# Reading the interface between a minibinder and a MarR-family regulator

An arginine stands on one helix of the target, its long, charged side chain just beyond a pair of glycines that leave the backbone exposed. The target is a MarR-family DNA-binding transcriptional regulator from Actinomycetes, and the binder is a helical miniprotein of 94 residues.

Target sequence: MTATPGFGNNLVYLSVLIQRRFTQLCAEHDLTNAQAHLLCLVKDRPHGMSELGPLLGLAKPGLSGLVDRTERRGLVQRCSAEHDRRACTVSSTPLGKEIGDALYADVAARLPGIVDQLSPADRRLLEELVAAVIGATASDPCRADGDPAP

Starting binder sequence: SEALSRVGKMNREELADALENDPELLIEAVRAAMRVLGMTDEDEFEDHKENINDLHERIKEARAAGDEEAVDSILDKLLRVLAPFGAILFLAAQ

Computed backbone of the complex, before any changes:
């Protein structure tokens, strides 16, 4: 019995379509992808620079550049530990939270448009199946670490 | 792009060799992947370019010192830099 070789590739391609649409929505809020992810990570609590690098896929030079540009826009701010610059944390400003919340709302409302070619019934089924897959595999993707709940 | 296809076909050792000897290839692959995703911001590209150039200098030092543990750590960081582009690299390698 032969496998259906296109489904796995189709899932990868779907992820690209999703990421392209997300990038477009970020740009409408004057955010790069990295800035949007930074705002998502720090929306509820400050993060250390050493925590942020791995989460954003950036080493120190790129991370520093990202934070500098985002801070220049007034969206995040650095708070240094009194005794160690490497203990520097990054937190959201009120404007950063406002813009991040607006992006989140926009993503929730408009990202599903990538499947508008589906009938309403097929779209509802896809929503259910996606929710089922996510519920079986993951917690909130915007969290800094996984939830250690028992 | 030729850079995307070449990088997408690399195993771990080939990535280490490219990072040490041809970081421009990795930088071009990232640029091409960003274009596919509609990520056209030049500062965002420069962040990735700076990351790759930093890792390039570090792997040269680690290899000169014979420090294989450092080489492995640097490769793990490179894979994190490339991870957002993994789908593009996978498709280009087909």
């Amino acid at each position: 019995m032969t496998a259906t070789p296109g489904f796995g590739n189709n899932l990868v391609y779907l992820s690209v379509l999703i990421q392209r649409r997300f990038t477009q929505l970020c740009a409408e809020h004057d955010l790069t992808n990295a800035q949007a992810h930074l705002l998502c990570l720090v929306k509820d609590r400050p993060h250390g620079m050493s925590e942020l690098g791995p989460l954003l896929g950036l080493a120190k030079p790129g991370l520093s550049g990202l934070v500098d540009r985002t801070e220049r826009r007034g969206l995040v701010q650095r708070c240094s530990a009194e005794h160690d610059r490497r203990a520097c944390t990054v937190s959201s400003t009120p404007l950063g939270k406002e813009i991040g919340d607006a992006l989140y709302a926009d993503v929730a409302a408009r990202l599903p448009g990538i499947v508008d070619q589906l009938s309403p019934a097929d779209r509802r089924l896809l929503e259910e199946l996606v929710a089922a897959v996510i519920g079986a595999t993951a917690s909130d993707p915007c969290r800094a670490d996984g939830d250690p709940a028992p | 792009s030729e850079a995307l296809s070449r990088v997408g076909k690399m195993n771990r050792e080939e990535l280490a060799d490219a990072l040490e000897n041809d970081p421009e290839l990795l930088i071009e692959a990232v640029r091409a992947a960003m274009r596919v995703l509609g990520m056209t911001d030049e500062d965002e590209f420069e962040d990735h370019k700076e990351n790759i150039n930093d890792l390039h200098e570090r792997i040269k030092e680690a290899r000169a010192a014979g420090d294989e543990e450092a080489v492995d750590s640097i490769l793990d960081k490179l894979l994190r830099v490339l991870a957002p582009f993994g789908a593009i690299l996978f498709l280009a390698a087909q």

Every structure and binding effect here is computed, and none is measured.

The arginine is target R69, and the glycines are target G62 and G65. In the starting model, binder helix 4 runs past them toward the target's G57–A59 loop. Binder helix 3 meets target Q19 and R20, the loop after it lies against target T32 and N33, and binder helix 6 covers target V12, Y13 and V16. Each candidate is an edited copy of the current lead, the best binder so far, and is compared with it.

## 1. L37D

L37D is expected to reduce affinity sharply. In binder helix 3, the leucine rests against target Q19, whereas the aspartate version cannot be placed on the target with confidence. A shorter, charged side chain probably gives up nonpolar contact and is costly to strip of water. The starting design remains the current lead.

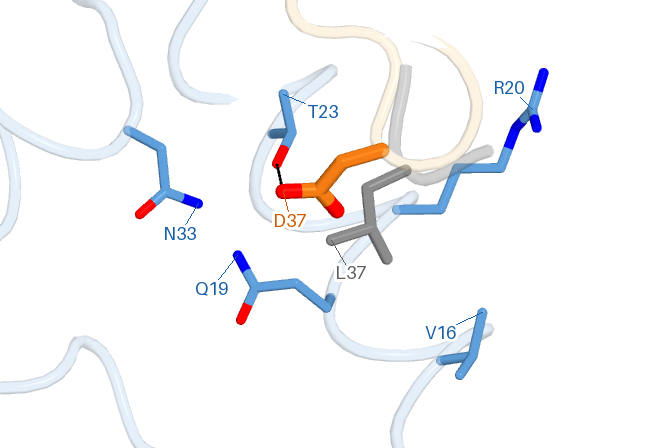
L37D near target V16, Q19, R20 and T23, with the old side chain in gray, the new one in orange and target residues in blue. Throughout, dashed lines are the polar contacts of just the one model drawn; the description keeps to bonds found in a majority of the models.

## 2. E44N

With E44N, the candidate ranks far worse. Binder E44 reaches from helix 4 across target T32 and hydrogen-bonds to the backbone of target A34. Asparagine leaves no reliable binding arrangement. Target A34 lies near the start of a helix, where backbone NH groups often welcome a carboxylate, so both the lost reach and the lost charge may matter.

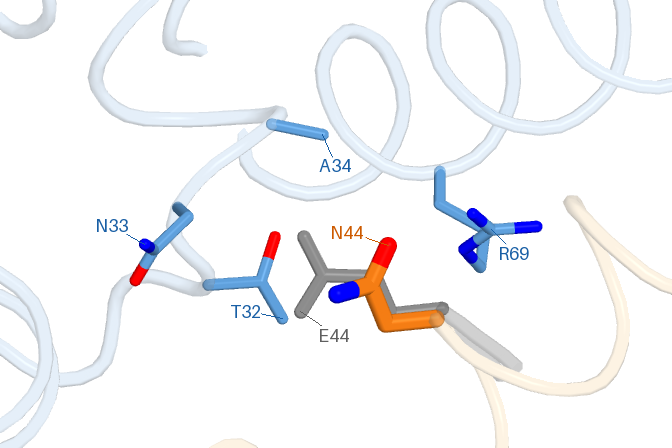
E44N beside target T32, N33, A34 and R69.

## 3. D47F

D47F is predicted to destabilize the complex severely. The aspartate, on binder helix 4, sits over target G62 and forms a salt bridge with target R69. Phenylalanine spreads across target G62, G65 and R69 but cannot pair with the charge.

Binder E44 also loses its bond to target A34, and binder N51 its close fit against target L58 and A59. The ring seems to disturb the seating of the helix on either side.

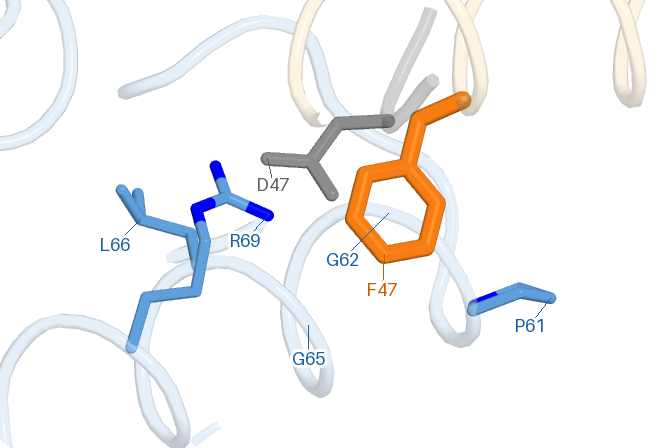
D47F with target G62, G65, L66 and R69.

## 4. E50A

The E50A candidate ranks better and becomes the current lead. Glutamate and alanine both only graze target P61 from binder helix 4, so the contacts do not explain the gain. Alanine favors helix formation, and a small side chain may be easier to accommodate beside the proline ring.

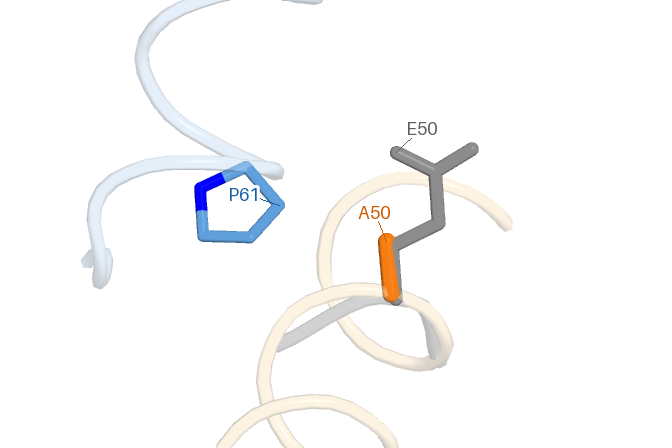
E50A next to target P61.

## 5. N51V

N51V is expected to reduce affinity greatly. From binder helix 4, the asparagine lies against target A59 and hydrogen-bonds to the backbone of target A59 and G62. Valine has no polar group for this job and keeps no consistent contact. Binder E44 also loses its packing with target T32, and binder D54 with target P61, suggesting that the backbone bonds help position the whole helix.

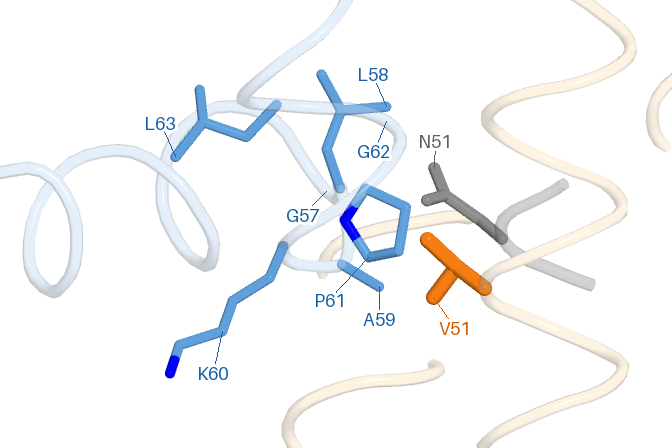
N51V facing the target stretch from G57 to L63.

## 6. N51I

Isoleucine at the same position, N51I, ranks far worse than the current lead. It merely brushes target G57 and A59, the asparagine's hydrogen bonds are gone, and binder D54 again leaves target P61. Extra hydrocarbon appears to be a poor substitute for a polar partner to this exposed backbone.

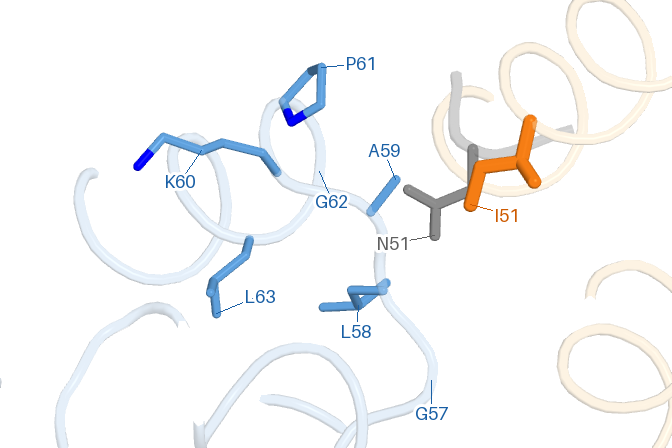
N51I among target G57, A59, P61 and G62.

## 7. D47T/P84Q

Together, D47T/P84Q are predicted to destabilize the complex strongly. Threonine still covers target G62 but gives up the salt bridge to target R69, and binder N51 loses its bond to target G62. In a binder loop, Q84 keeps the proline's faint contact with target Q19 and adds an equally faint one with target G57. The missing charge pair is the likelier cause, though this candidate cannot separate the edits.

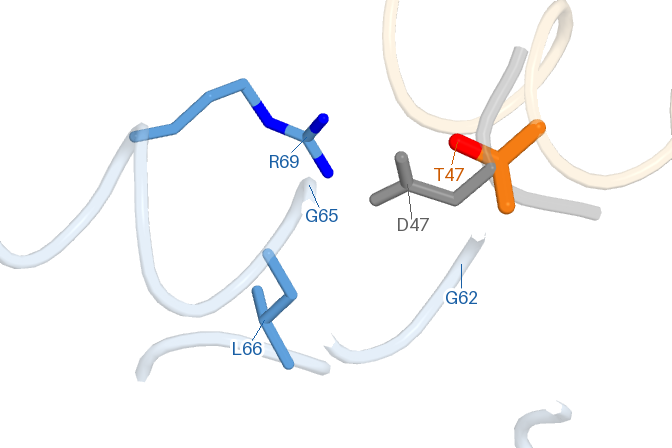
D47T with target G62, G65, L66 and R69.

## 8. A50Q

A50Q ranks worse, so the alanine stays. Either residue only skims target P61, leaving no clear explanation in the contacts. Alanine has now outranked both glutamate and glutamine here, which suggests that small size or helix preference matters more than simply removing a charge.

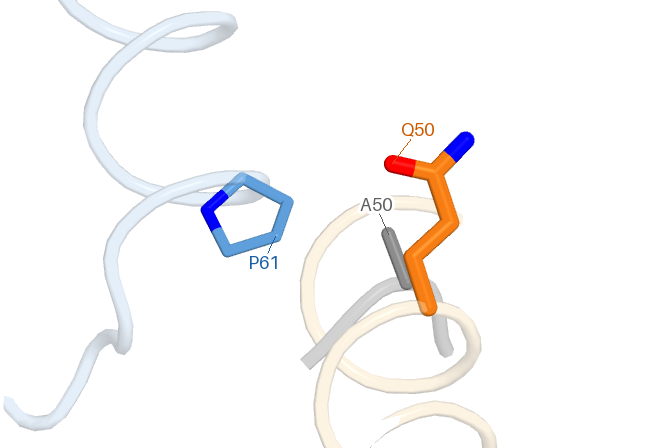
A50Q alongside target P61.

## 9. M39L/E44N

A large reduction in affinity is expected from M39L/E44N. In the current lead, M39 in the binder loop after helix 3 leans on target N33, while binder E44 engages target T32 and the A34 backbone. The edited binder finds no dependable placement. E44N did the same alone and could account for this result, so little can be said about the leucine.

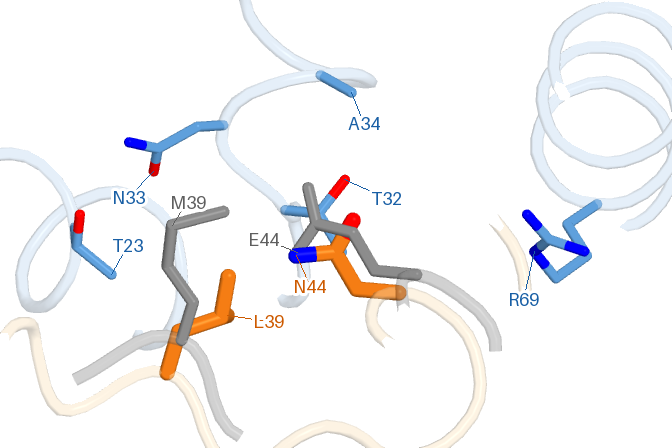
M39L/E44N around target T32, N33 and A34.

## 10. N51K/P84T

The N51K/P84T candidate ranks far worse. The current lead bonds to the backbone of target A59 and G62 through N51, and its P84 lightly touches target Q19. After the edits, the complex is too uncertain for contacts to be read. Lysine may be too long for the asparagine's place, but an effect of replacing the loop proline cannot be excluded.

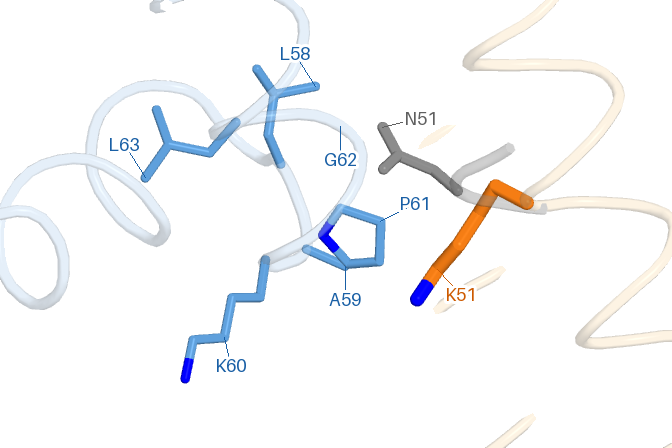
N51K beside the target segment from L58 to L63.

## 11. K77E/F90Y

K77E/F90Y is expected to enhance affinity, and both edits join E50A in the current lead. On binder helix 6, tyrosine preserves the phenylalanine's contact with target V12 and adds packing and a hydrogen bond with target N9. A ring tipped with a hydroxyl suits this border between nonpolar and polar surface.

On binder helix 5, K77 has no persistent partner on the target, and E77 just reaches target A59. The tyrosine offers the more visible explanation, but the charge reversal may also contribute.

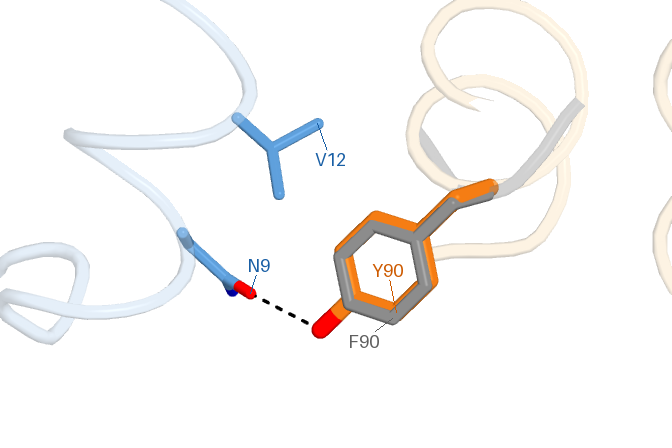
F90Y with target N9 and V12.

## 12. H48Y

H48Y leaves predicted affinity essentially unchanged. On binder helix 4, tyrosine turns the histidine's glancing contact with target L58 into real packing. The closer fit brings no evident benefit, and the current lead keeps its histidine.

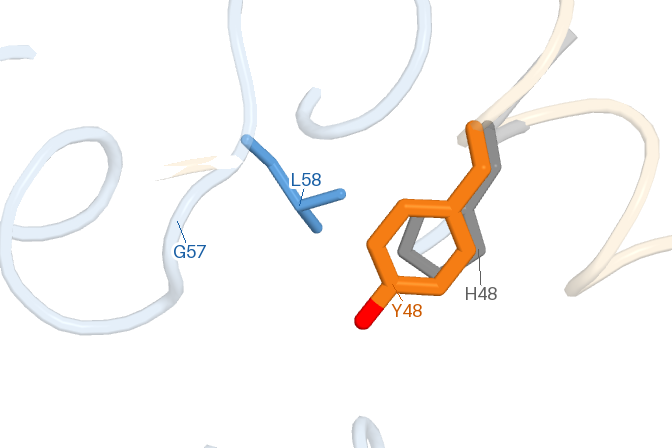
H48Y near target G57 and L58.

## 13. N51S

N51S is predicted to stabilize the complex and is carried forward. Just before this edit, the asparagine rests on target A59 and bonds to the backbone of target G62. Serine bonds to the backbone of target A59 and fits against both that residue and target L58.

Nearby, binder D47 gains contact with target L66, and binder H48 settles onto target L58. A smaller side chain that can still hydrogen-bond plausibly lets helix 4 sit more snugly, a combination that neither valine nor isoleucine offers.

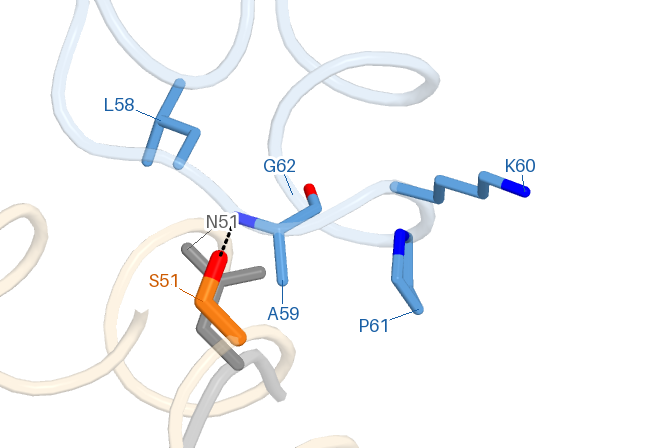
N51S with target L58, A59, P61 and G62.

## 14. D43W

The D43W candidate ranks about level with the current lead and is not kept. Aspartate and tryptophan both lie against target R69 from the early part of binder helix 4. Unlike binder D47, D43 makes no salt bridge to that arginine in the model, which may be why its charge is dispensable.

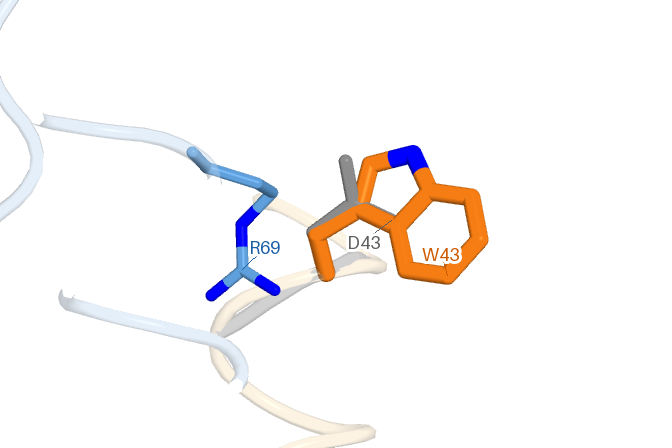
D43W beside target R69.

## 15. P84Q

On its own, P84Q makes no appreciable difference to predicted stability, and the proline stays. Glutamine trades a marginal contact with target Q19 for a hydrogen bond to the backbone of target G57. Added loop flexibility might offset that bond. Although the current lead has changed since candidate 7, this result points to D47T as the main liability there.

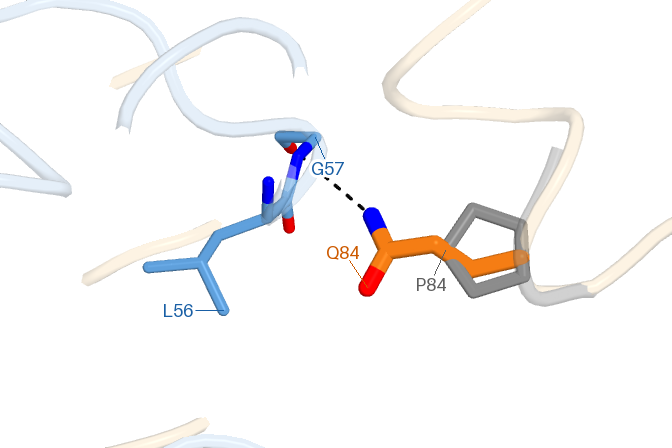
P84Q near target L56 and G57.

## 16. S51R/Y90F

S51R/Y90F is expected to reduce affinity by a wide margin. Arginine loses the serine's backbone bond and close fit, retaining only a light touch on target A59. Binder D47, H48 and D54 lose their packing with target L66, L58 and P61, respectively.

Binder F90 still contacts target N9 and V12, without the hydrogen bond. Both edits may cost something, but the losses along helix 4 suggest that arginine pushes it away.

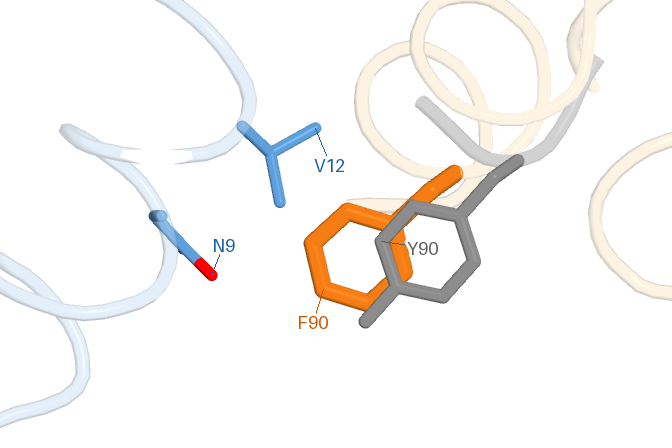
Y90F next to target N9 and V12.

## 17. H48M/Y90H

With H48M/Y90H, the ranking hardly moves, and neither edit is adopted. Methionine only grazes target G57 and L58, where binder H48 sits firmly against the leucine. Binder H90 keeps the hydrogen bond to target N9 and the contact with target V12. Histidine thus looks like a workable stand-in for tyrosine, unless the two edits have opposing effects.

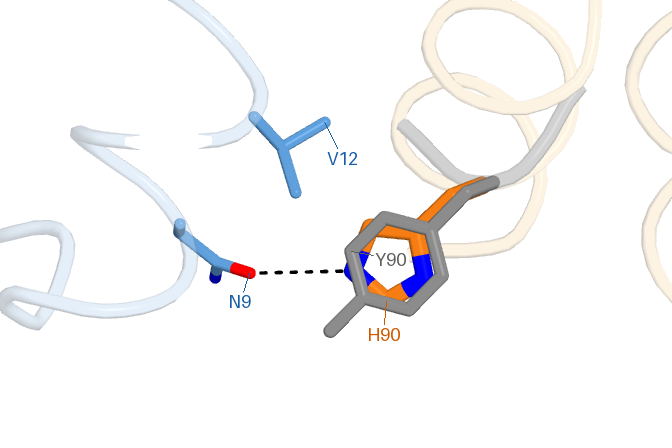
Y90H alongside target N9 and V12.

## 18. H48T/S51E

H48T/S51E is predicted to destabilize the complex greatly. Threonine loses the histidine's hold on target L58. Glutamate still touches target A59 and bonds to its backbone, but no longer fits against target L58. Binder D47 also parts from target L66, and binder D54 from target P61. The blame cannot be divided, but a hydrogen bond from position 51 is evidently not enough to preserve the surrounding fit.

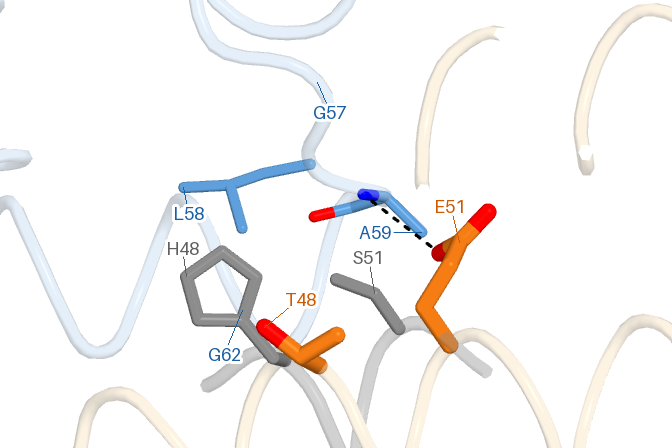
H48T/S51E with target G57, L58, A59 and G62.

## The best design and what the target favors

Candidate 13 is the best overall, carrying E50A/N51S/K77E/F90Y. It ranks far better than the start, and its interface is predicted with confidence.

Final binder sequence: SEALSRVGKMNREELADALENDPELLIEAVRAAMRVLGMTDEDEFEDHKASINDLHERIKEARAAGDEEAVDSILDELLRVLAPFGAILYLAAQ

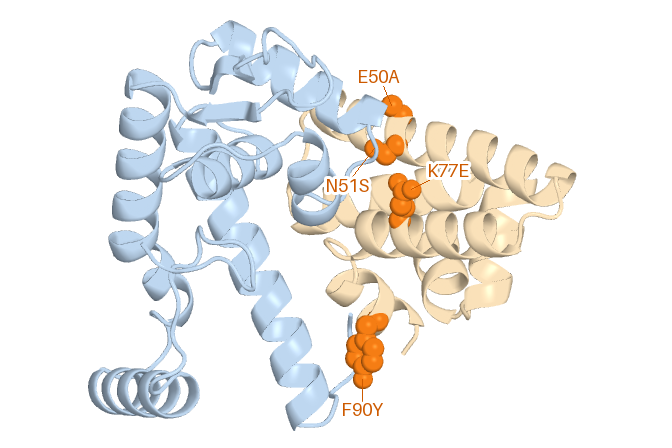
The whole final complex, with the target in pale blue, the binder in pale orange and the side chains changed by E50A/N51S/K77E/F90Y as orange spheres.

The predictions favor a binder whose helix 4 lies close against the target, held by well-placed polar groups. They prefer glutamate at binder position 44 to reach the backbone of target A34, and aspartate at 47 to pair with target R69. Position 51 does best with a small hydrogen-bonding residue, serine ahead of asparagine. Alanine is preferred at 50, and in the final model it joins binder D54 against target P61.

On the flanks, the predictions favor leucine over aspartate at binder position 37, against target Q19. At 90, a ring that can hydrogen-bond suits target N9 and V12, although tyrosine's gain is seen only together with K77E. Binder I88 and L91 cover the nonpolar patch of target V12, Y13 and V16, with no alternatives tested. Binder positions 43, 48 and 84 tolerate some substitutions, but added bulk or contact there brings no predicted gain.

The changes to avoid, on these predictions, are an acid at binder position 37, loss of the carboxylate at 44 or 47, and a long polar side chain at 50. At 51, branched hydrophobic residues rank far worse, as does every paired edit that puts a long, charged side chain against the target's backbone.